# Fitting a nanobody to an anti-sigma factor antagonist

A serine stands where a loop turns into a helix on the surface of an anti-sigma factor antagonist from Candidatus Omnitrophota. That protein was the target here, and the binder was a 114-residue nanobody. Every structure and binding effect that follows was computed, not measured.

Target: MHVAITEHSGVTVINIKGDIDINNSPEMKKFFDQVVREKRDKVLINLELVDYVDSSGLATLVEIYKKLRVYGGKLKLAKLSLKVKGLFEITKLNKLFDIVETESELYNFS

Starting nanobody: QVQLVETGGGLVQPGGSLRLSCTASGFSIRYSVATWYRQAPGKQRELVAVIINENSLINYTDSVRGRFTISRDNTKNMVYLQMNSLKPEDTAVYYCNVYGLDSWGQGTQVTVSS

The predicted pose of the binder on its target:
């Protein structure tokens, strides 16, 4: 798993490549905690290159959502694969997160 | 080699209770998203409950909310469904599964009738 943080139009972009599971979700959490410590107000997590997420990965994503909300930060999840999208649907996490697909949606945090 | 075995079904009167068990073998459920589904005669299989973590991040279909409780025991590699206040419309074959697994067990029949 690789994580890269970039900036685009005032949006902090967390790019993740590879599966998210118990073996690497603690490392992913360290990047998320850095973003929260810096009080980033517009965060996009790009999941385009993620094909699998286990229960530890889902819990870590819920955690950053909650932490951002403490100071009014906004979170988007982008470009979920069909398998990951199905997981969000059965868990109802698709109702919690702002999930976006199109380029025009990625950076508009109105 | 990978198996999910459902047990605990049976015939029960309306208002009764049953506890279903799911035993997983050939893999660990510890970090899996575990589910219960049901299929009534002539209907498609429908999601009943999902559990992401032990005792947290739990969701239910509306028709069972407040009556059914999903739980898991990761050390025994088991998933449970406690069913209370059973109704005739709960009659179905119940299946456990984990997200991403494309095989199903035989299920366990639950019949609620007076």
């Amino acid at each position: 798993m690789h994580v890269a943080i970039t900036e685009h139009s005032g949006v902090t972009v967390i790019n993740i490549k590879g599966d998210i599971d118990i073996n690497n979700s603690p490392e992913m959490k360290k990047f998320f905690d850095q973003v929260v410590r810096e009080k980033r107000d517009k965060v996009l997590i790009n999941l385009e290159l993620v094909d699998y997420v286990d229960s530890s990965g889902l819990a870590t994503l819920v955690e950053i959502y909650k932490k951002l909300r403490v100071y009014g930060g906004k979170l988007k999840l982008a470009k979920l694969s069909l398998k990951v999208k199905g997981l969000f649907e059965i868990t109802k996490l698709n109702k919690l997160f702002d999930i976006v697909e199109t380029e025009s949606e990625l950076y508009n945090f109105s | 080699q990978v198996q999910l075995v459902e047990t605990g079904g049976g015939l029960v009167q309306p208002g009764g209770s049953l506890r279903l068990s799911c035993t997983a073998s050939g893999f660990s459920i510890r970090y899996s998203v575990a589910t219960w589904y049901r299929q009534a005669p002539g209907k498609q299989r429908e999601l009943v409950a999902v559990i992401i973590n032990e005792n947290s991040l739990i969701n239910y279909t509306d028709s069972v909310r407040g009556r059914f409780t999903i739980s898991r025991d990761n050390t025994k590699n088991m998933v449970y469904l406690q069913m209370n206040s059973l109704k005739p419309e709960d009659t179905a074959v119940y299946y456990c599964n984990v997200y991403g697994l494309d095989s199903w067990g035989q299920g366990t029949q639950v019949t609620v009738s007076s």

Numbering runs sequentially along each chain, with no antibody scheme. The serine is the target's Ser55, and its helix also carries Leu58 and Val62. Nearby lies a second helical stretch with Lys83, Leu87, Ile90 and Thr91. Each round made one or two swaps in the incumbent, the best nanobody up to that point.

## Round 1: Y31A and L57F

Together, Y31A in CDR1 and L57F in CDR2 were predicted to impair binding. Tyr31 had rested against the target's Ile22, with its backbone hydrogen-bonded to Ser55, while Leu57 met the target's Val62. The variant could not be placed reliably. Alanine gives up a ring and phenylalanine needs room for one, so either could be responsible.

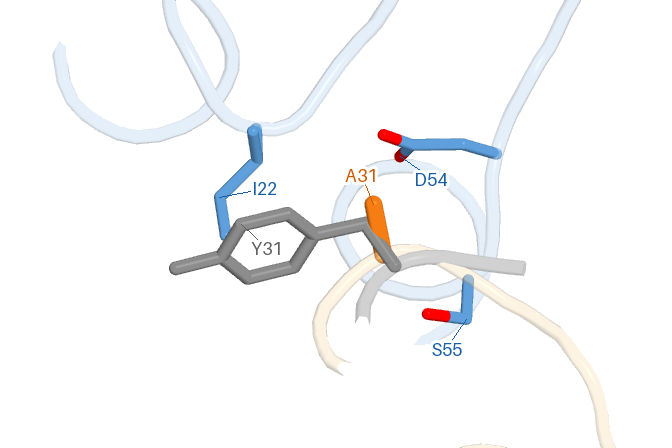
Y31A near Ile22, Asp54 and Ser55, with the old side chain in gray, the new one in orange and target residues in blue. Throughout, dashed lines are the polar contacts of just the one model drawn; some don't hold up in repeat predictions, and the text doesn't count them.

## Round 2: Y99T

Y99T, alone in CDR3, was predicted to impair binding. Tyr99 had lain along the target's Gly86, Leu87 and Ile90 and hydrogen-bonded to the backbone of Lys83 and Leu87. With threonine, no dependable complex emerged. It keeps a hydroxyl, but probably lacks the tyrosine's reach and breadth.

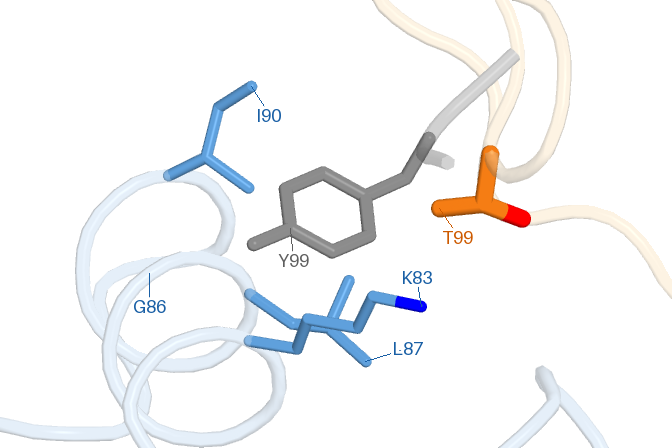
Y99T beside the target's Lys83, Gly86, Leu87 and Ile90.

## Round 3: Y31K and N53D

Pairing Y31K with N53D in CDR2 was predicted to impair binding severely. Tyr31 had covered the target's Ile22, whereas Asn53 only brushed its Ala59. The variant's position was uncertain. A flexible lysine seems a poor substitute for a ring against isoleucine, though the swaps were not separated.

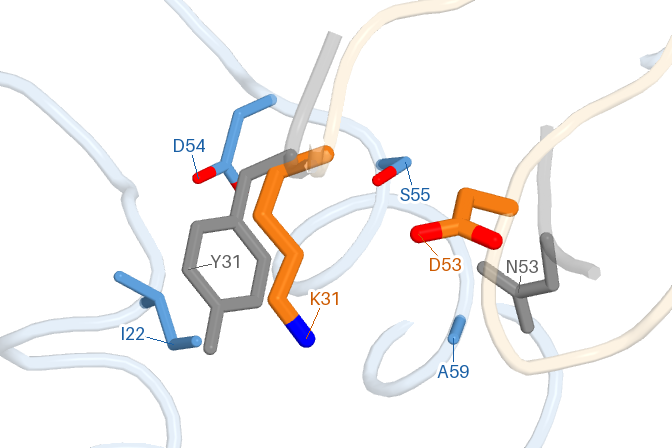
Y31K and N53D with the target's Ile22, Asp54, Ser55 and Ala59.

## Round 4: V50D and L57K

The CDR2 swaps V50D and L57K were predicted to impair binding badly. Val50 had sat against the target's Thr91 and Leu57 against its Val62, and no clear binding mode survived. Both swaps put a charge where a nonpolar side chain had made contact, and shielding charges from water is usually costly.

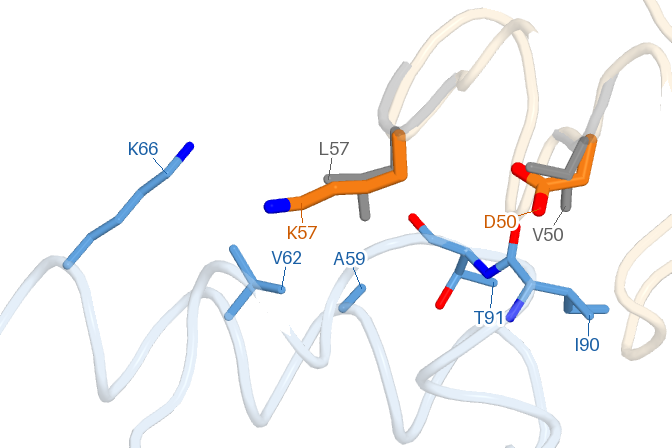
V50D and L57K, laid onto the earlier design's pose, near the target's Ala59, Val62, Lys66, Ile90 and Thr91.

## Round 5: I52V

I52V, in CDR2, was predicted to improve binding and gave a new incumbent. Valine kept the isoleucine's contacts with the target's Ser55, Leu58 and Thr91. Elsewhere, the binder's Val50 reached the target's Ile90, and its Asn59 gained a hydrogen bond to the Ile90 backbone. Removing one carbon may have let CDR2 settle closer.

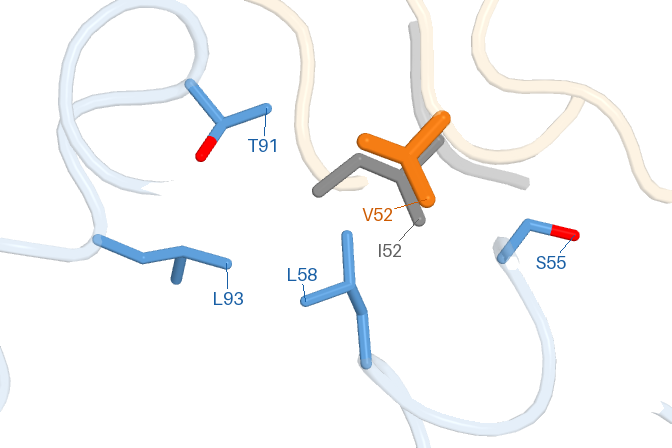
I52V among the target's Ser55, Leu58, Thr91 and Leu93.

## Round 6: V33Y and V52L

Combining V33Y in CDR1 with V52L was predicted to impair binding heavily. Val33 had touched the target's Ser55 and Leu87, and Val52 its Ser55, Leu58 and Thr91. The variant found no convincing fit. Enlarging both residues beside the same serine may have overcrowded it.

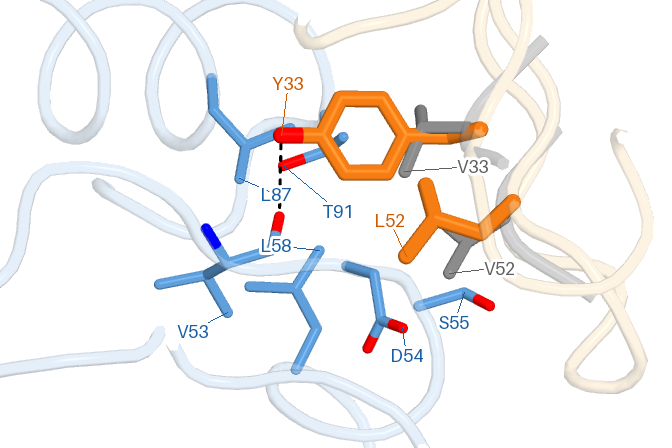
V33Y and V52L with the target's Val53, Asp54, Ser55, Leu58, Leu87 and Thr91.

## Round 7: V33I and Y99W

V33I and Y99W together were predicted to improve binding, and both were carried forward. Ile33 kept the target's Ser55 and Leu87 and added Asp54 and Leu58. In the previous incumbent, Tyr99 had touched the target's Tyr52, Lys83 and Leu87 and hydrogen-bonded to the backbone of Lys83 and Val84.

Trp99 lost those bonds but kept the packing and extended it to the target's Val53 and Val84. Broader nonpolar coverage plausibly outweighed the loss, although neither swap can claim the gain alone.

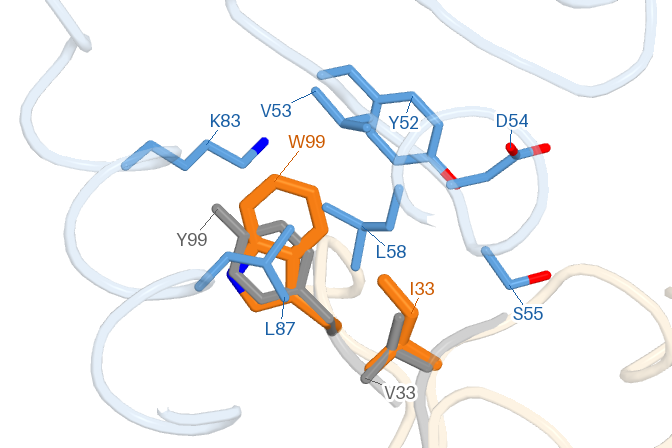
Y99W and V33I against the target's Tyr52, Val53, Asp54, Ser55, Leu58, Lys83 and Leu87.

## Round 8: V52I and W99Y

Reverting two positions with V52I and W99Y was predicted to impair binding sharply. Val52's fit against the target's Ser55, Leu58 and Thr91 and Trp99's broad contact around Leu87 gave way to an uncertain placement. This variant was simply the starting nanobody plus Ile33, so that isoleucine was not enough by itself.

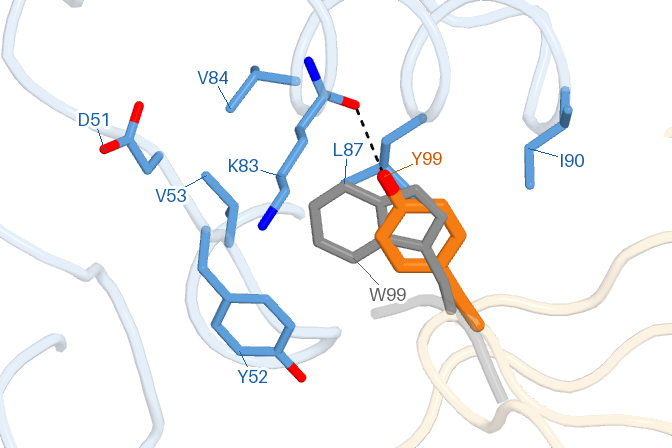
W99Y near the target's Asp51, Tyr52, Val53, Lys83, Val84, Leu87 and Ile90.

## Round 9: D102E

D102E, in CDR3, was predicted to leave binding essentially unchanged, and the incumbent stayed. Neither acid made lasting contact with the target, so an extra methylene with the same charge presumably had little to affect.

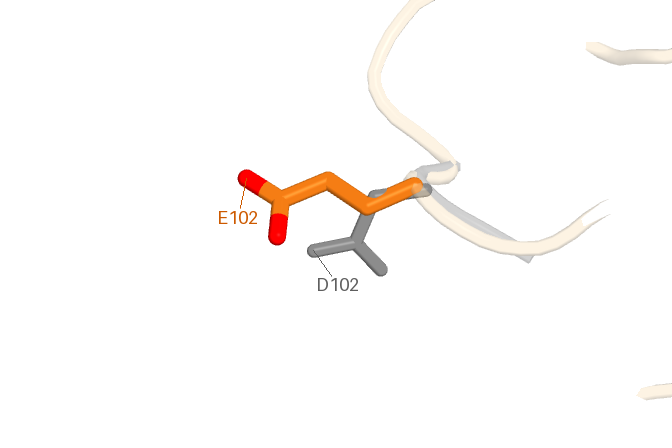
D102E, with no target residue close enough to draw.

## Round 10: V52G and W99I

The pair V52G and W99I was predicted to impair binding greatly, and the complex became poorly defined. Glycine removed the side chain that had met the target's Ser55, Leu58 and Thr91. Isoleucine replaced the broad ring that had stretched from the target's Tyr52 to Leu87. Both spots were probably left underfilled.

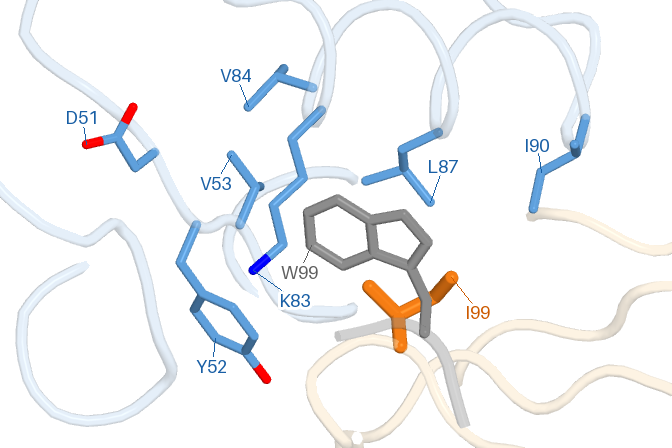
W99I, laid onto the earlier design's pose, near the target's Asp51, Tyr52, Val53, Lys83, Val84, Leu87 and Ile90.

## Round 11: S32T and L57R

S32T in CDR1, made with L57R, was predicted to impair binding substantially. Thr32 grazed the target's Ser55 just as serine had. Leu57 by now only skimmed the target's Leu93. Arginine made fuller contact there but brought its positive charge close to the target's Lys66. Repulsion is a likely explanation, though the arginine was not tested alone.

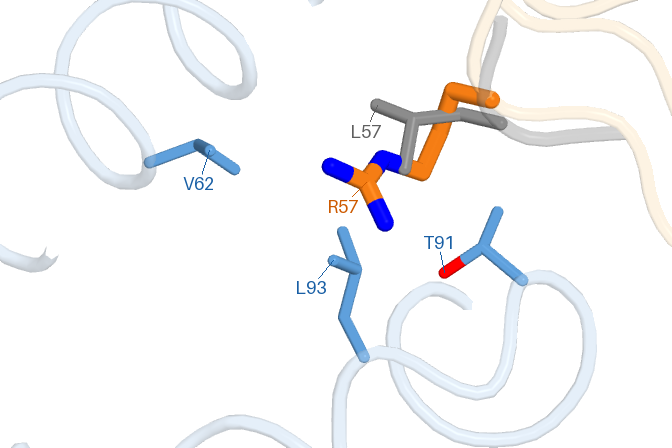
L57R beside the target's Val62, Thr91 and Leu93.

## Round 12: A34L and L57M

A34L in CDR1 and L57M were jointly predicted to improve binding, and both entered the incumbent. Where Leu57 had skimmed the target's Leu93, Met57 nestled against both Leu58 and Leu93, although the binder's Val52 lost contact with Thr91. A flexible, uncharged side chain seems well suited to those leucines. Position 34 had no persistent target contact before or after, but an indirect contribution cannot be excluded.

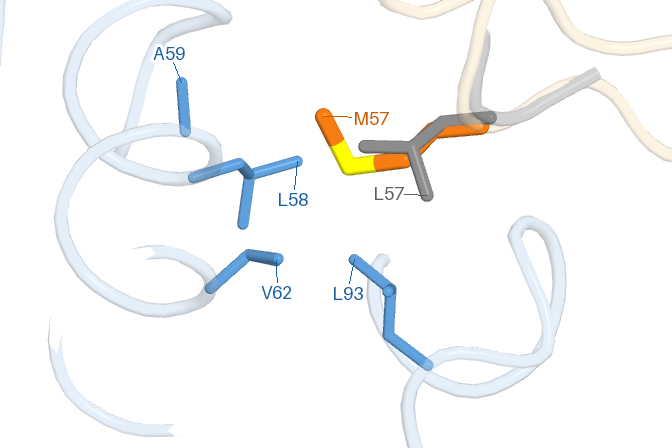
L57M with the target's Leu58, Ala59, Val62 and Leu93.

## Round 13: G100L

The single CDR3 swap G100L was predicted to impair binding severely. Gly100 had just grazed the target's Lys83, while leucine pressed against both Lys83 and Tyr52. The added contact does not explain the loss. Perhaps the loop needs glycine's backbone freedom, or the leucine crowded the neighboring Trp99.

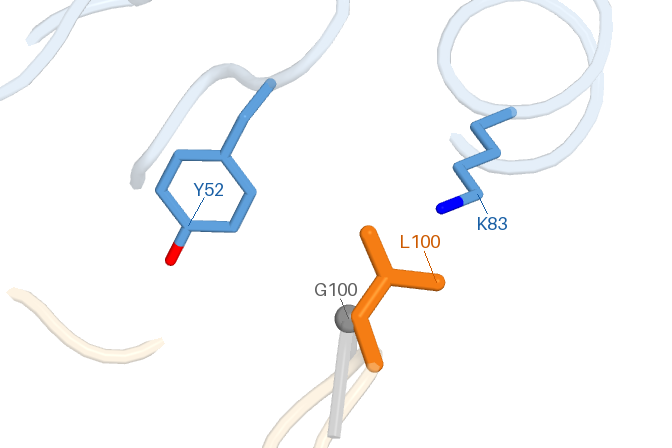
G100L next to the target's Tyr52 and Lys83.

## Round 14: V52Y and W99L

With V52Y and W99L, the changes were predicted to impair binding by a wide margin. Val52 had touched the target's Ser55 and Leu58, and Trp99 its Tyr52, Lys83 and Leu87. No trustworthy arrangement replaced these contacts. The variant may have had too much bulk at the first spot and too little at the second.

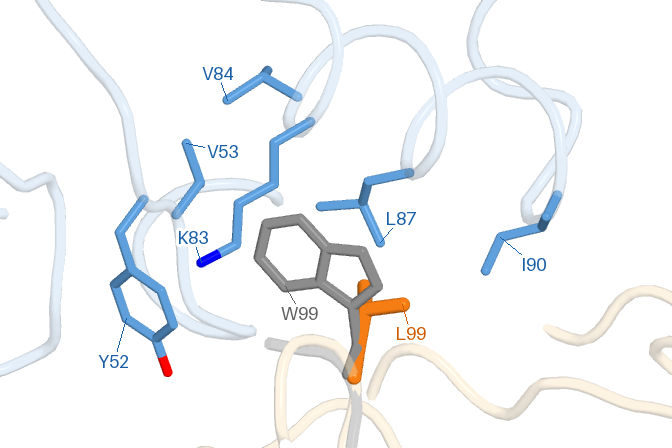
W99L, laid onto the earlier design's pose, near the target's Tyr52, Val53, Lys83, Val84, Leu87 and Ile90.

## Round 15: V52H

On its own, V52H was predicted to impair binding drastically. The variant had no well-defined position on the target. Histidine is larger and more polar than valine, and the space beside the target's Ser55 and Leu58 apparently suits a compact nonpolar group.

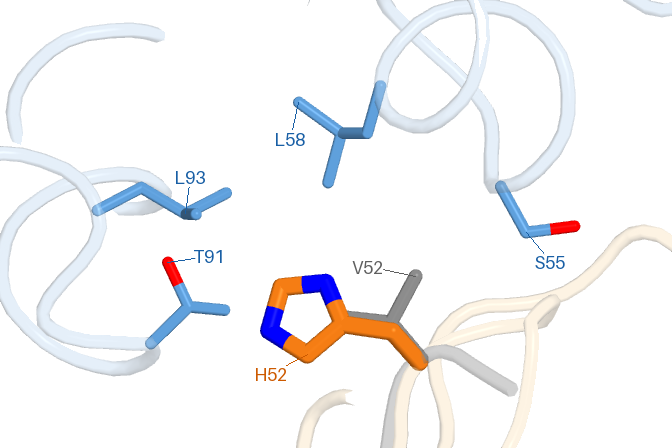
V52H, laid onto the earlier design's pose, among the target's Ser55, Leu58, Thr91 and Leu93.

## Round 16: Y31R and T35K

Two CDR1 swaps, Y31R and T35K, were predicted to impair binding strongly. Tyr31 had still held the target's Ile22 and Ser55, and Thr35 lightly touched its Ile90. The variant's placement was unresolved. Each swap set a long, charged side chain near an isoleucine, so either may have been a mismatch.

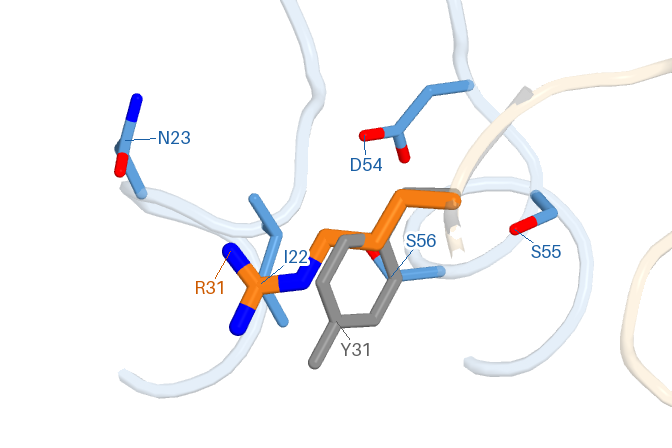
Y31R, laid onto the earlier design's pose, near the target's Ile22, Asn23, Asp54, Ser55 and Ser56.

## Round 17: M57G and W99Y

M57G with W99Y was predicted to impair binding. Gly57 lost methionine's contacts with the target's Leu58 and Leu93. Tyr99 kept the target's Lys83 and Leu87, hydrogen-bonded to their backbone and reached Ile90, but let go of Tyr52. The binder's Asn59 also slipped off Thr91. The new bonds apparently did not make up for the lost packing.

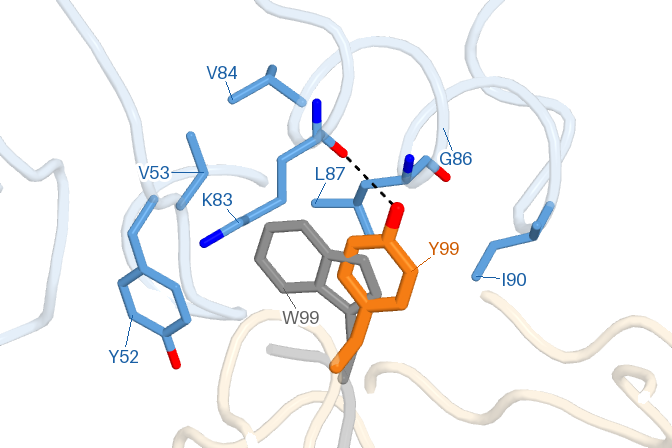
W99Y with the target's Tyr52, Val53, Lys83, Val84, Gly86, Leu87 and Ile90.

## Round 18: S32K and N53D

S32K and N53D together were predicted to improve binding, and both were kept. Lys32 retained serine's glancing contact with the target's Ser55 and also brushed its Tyr52. Asp53 lost the asparagine's faint touch on Ser55. These marginal contacts do not explain the gain. N53D had also appeared in round 3, which suggests, without proving, that Y31K was the trouble there.

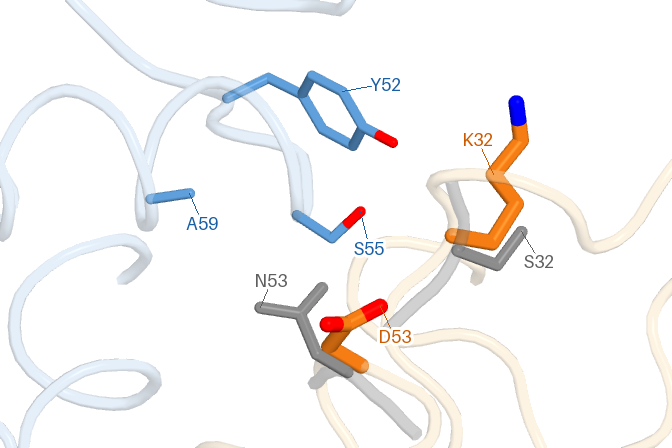
S32K and N53D near the target's Tyr52, Ser55 and Ala59.

## What this target wants

The best design overall came from round 18 and carried S32K, V33I, A34L, I52V, N53D, L57M and Y99W. It was predicted to bind far better than the start, with a confidently modelled interface.

Final nanobody: QVQLVETGGGLVQPGGSLRLSCTASGFSIRYKILTWYRQAPGKQRELVAVIVDENSMINYTDSVRGRFTISRDNTKNMVYLQMNSLKPEDTAVYYCNVWGLDSWGQGTQVTVSS

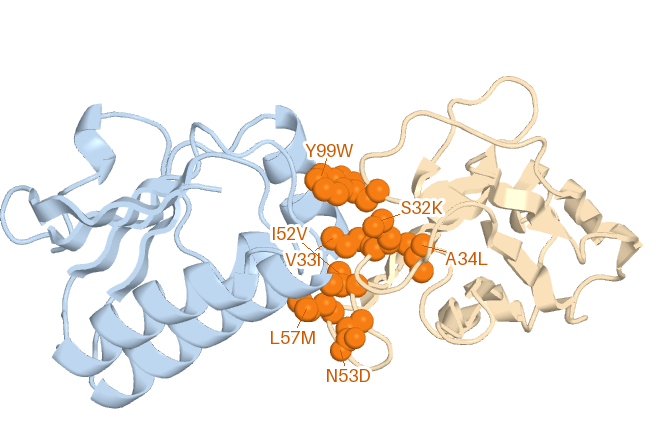
The whole final complex, with the target in pale blue, the binder in pale orange and the side chains that differ from the start as orange spheres.

The predictions favor closely fitted nonpolar side chains around the target's Ser55, Leu58 and Leu87. At binder position 52 they favor valine, which touched Ser55, Leu58 and, once again, Thr91. It beat both isoleucine and histidine in single swaps. They also favor Ile33 between the target's Ser55 and Leu87, a flexible Met57 against its Leu58 and Leu93, and a large aromatic, preferably Trp99, across its Tyr52, Lys83 and Leu87. Those three residues arrived in paired swaps, so their individual shares are less certain.

Several original residues completed the interface. Tyr31 covered the target's Ile22 and hydrogen-bonded to Ser55 through its backbone, and every variant that replaced it fared worse, though always with a second swap. The binder's Leu47 and Val50 met the target's Ile90, while its Asn59 bonded to the Ile90 backbone and leaned on Thr91 and Lys92.

The predictions argue against extra bulk at binder positions 52 and 100 and against a small side chain at 99. More tentatively, they disfavor charges at 31, 35, 50 and 57, especially a positive one near the target's Lys66. Charge was accommodated at 32, 53 and 102, where the binder made little or no contact.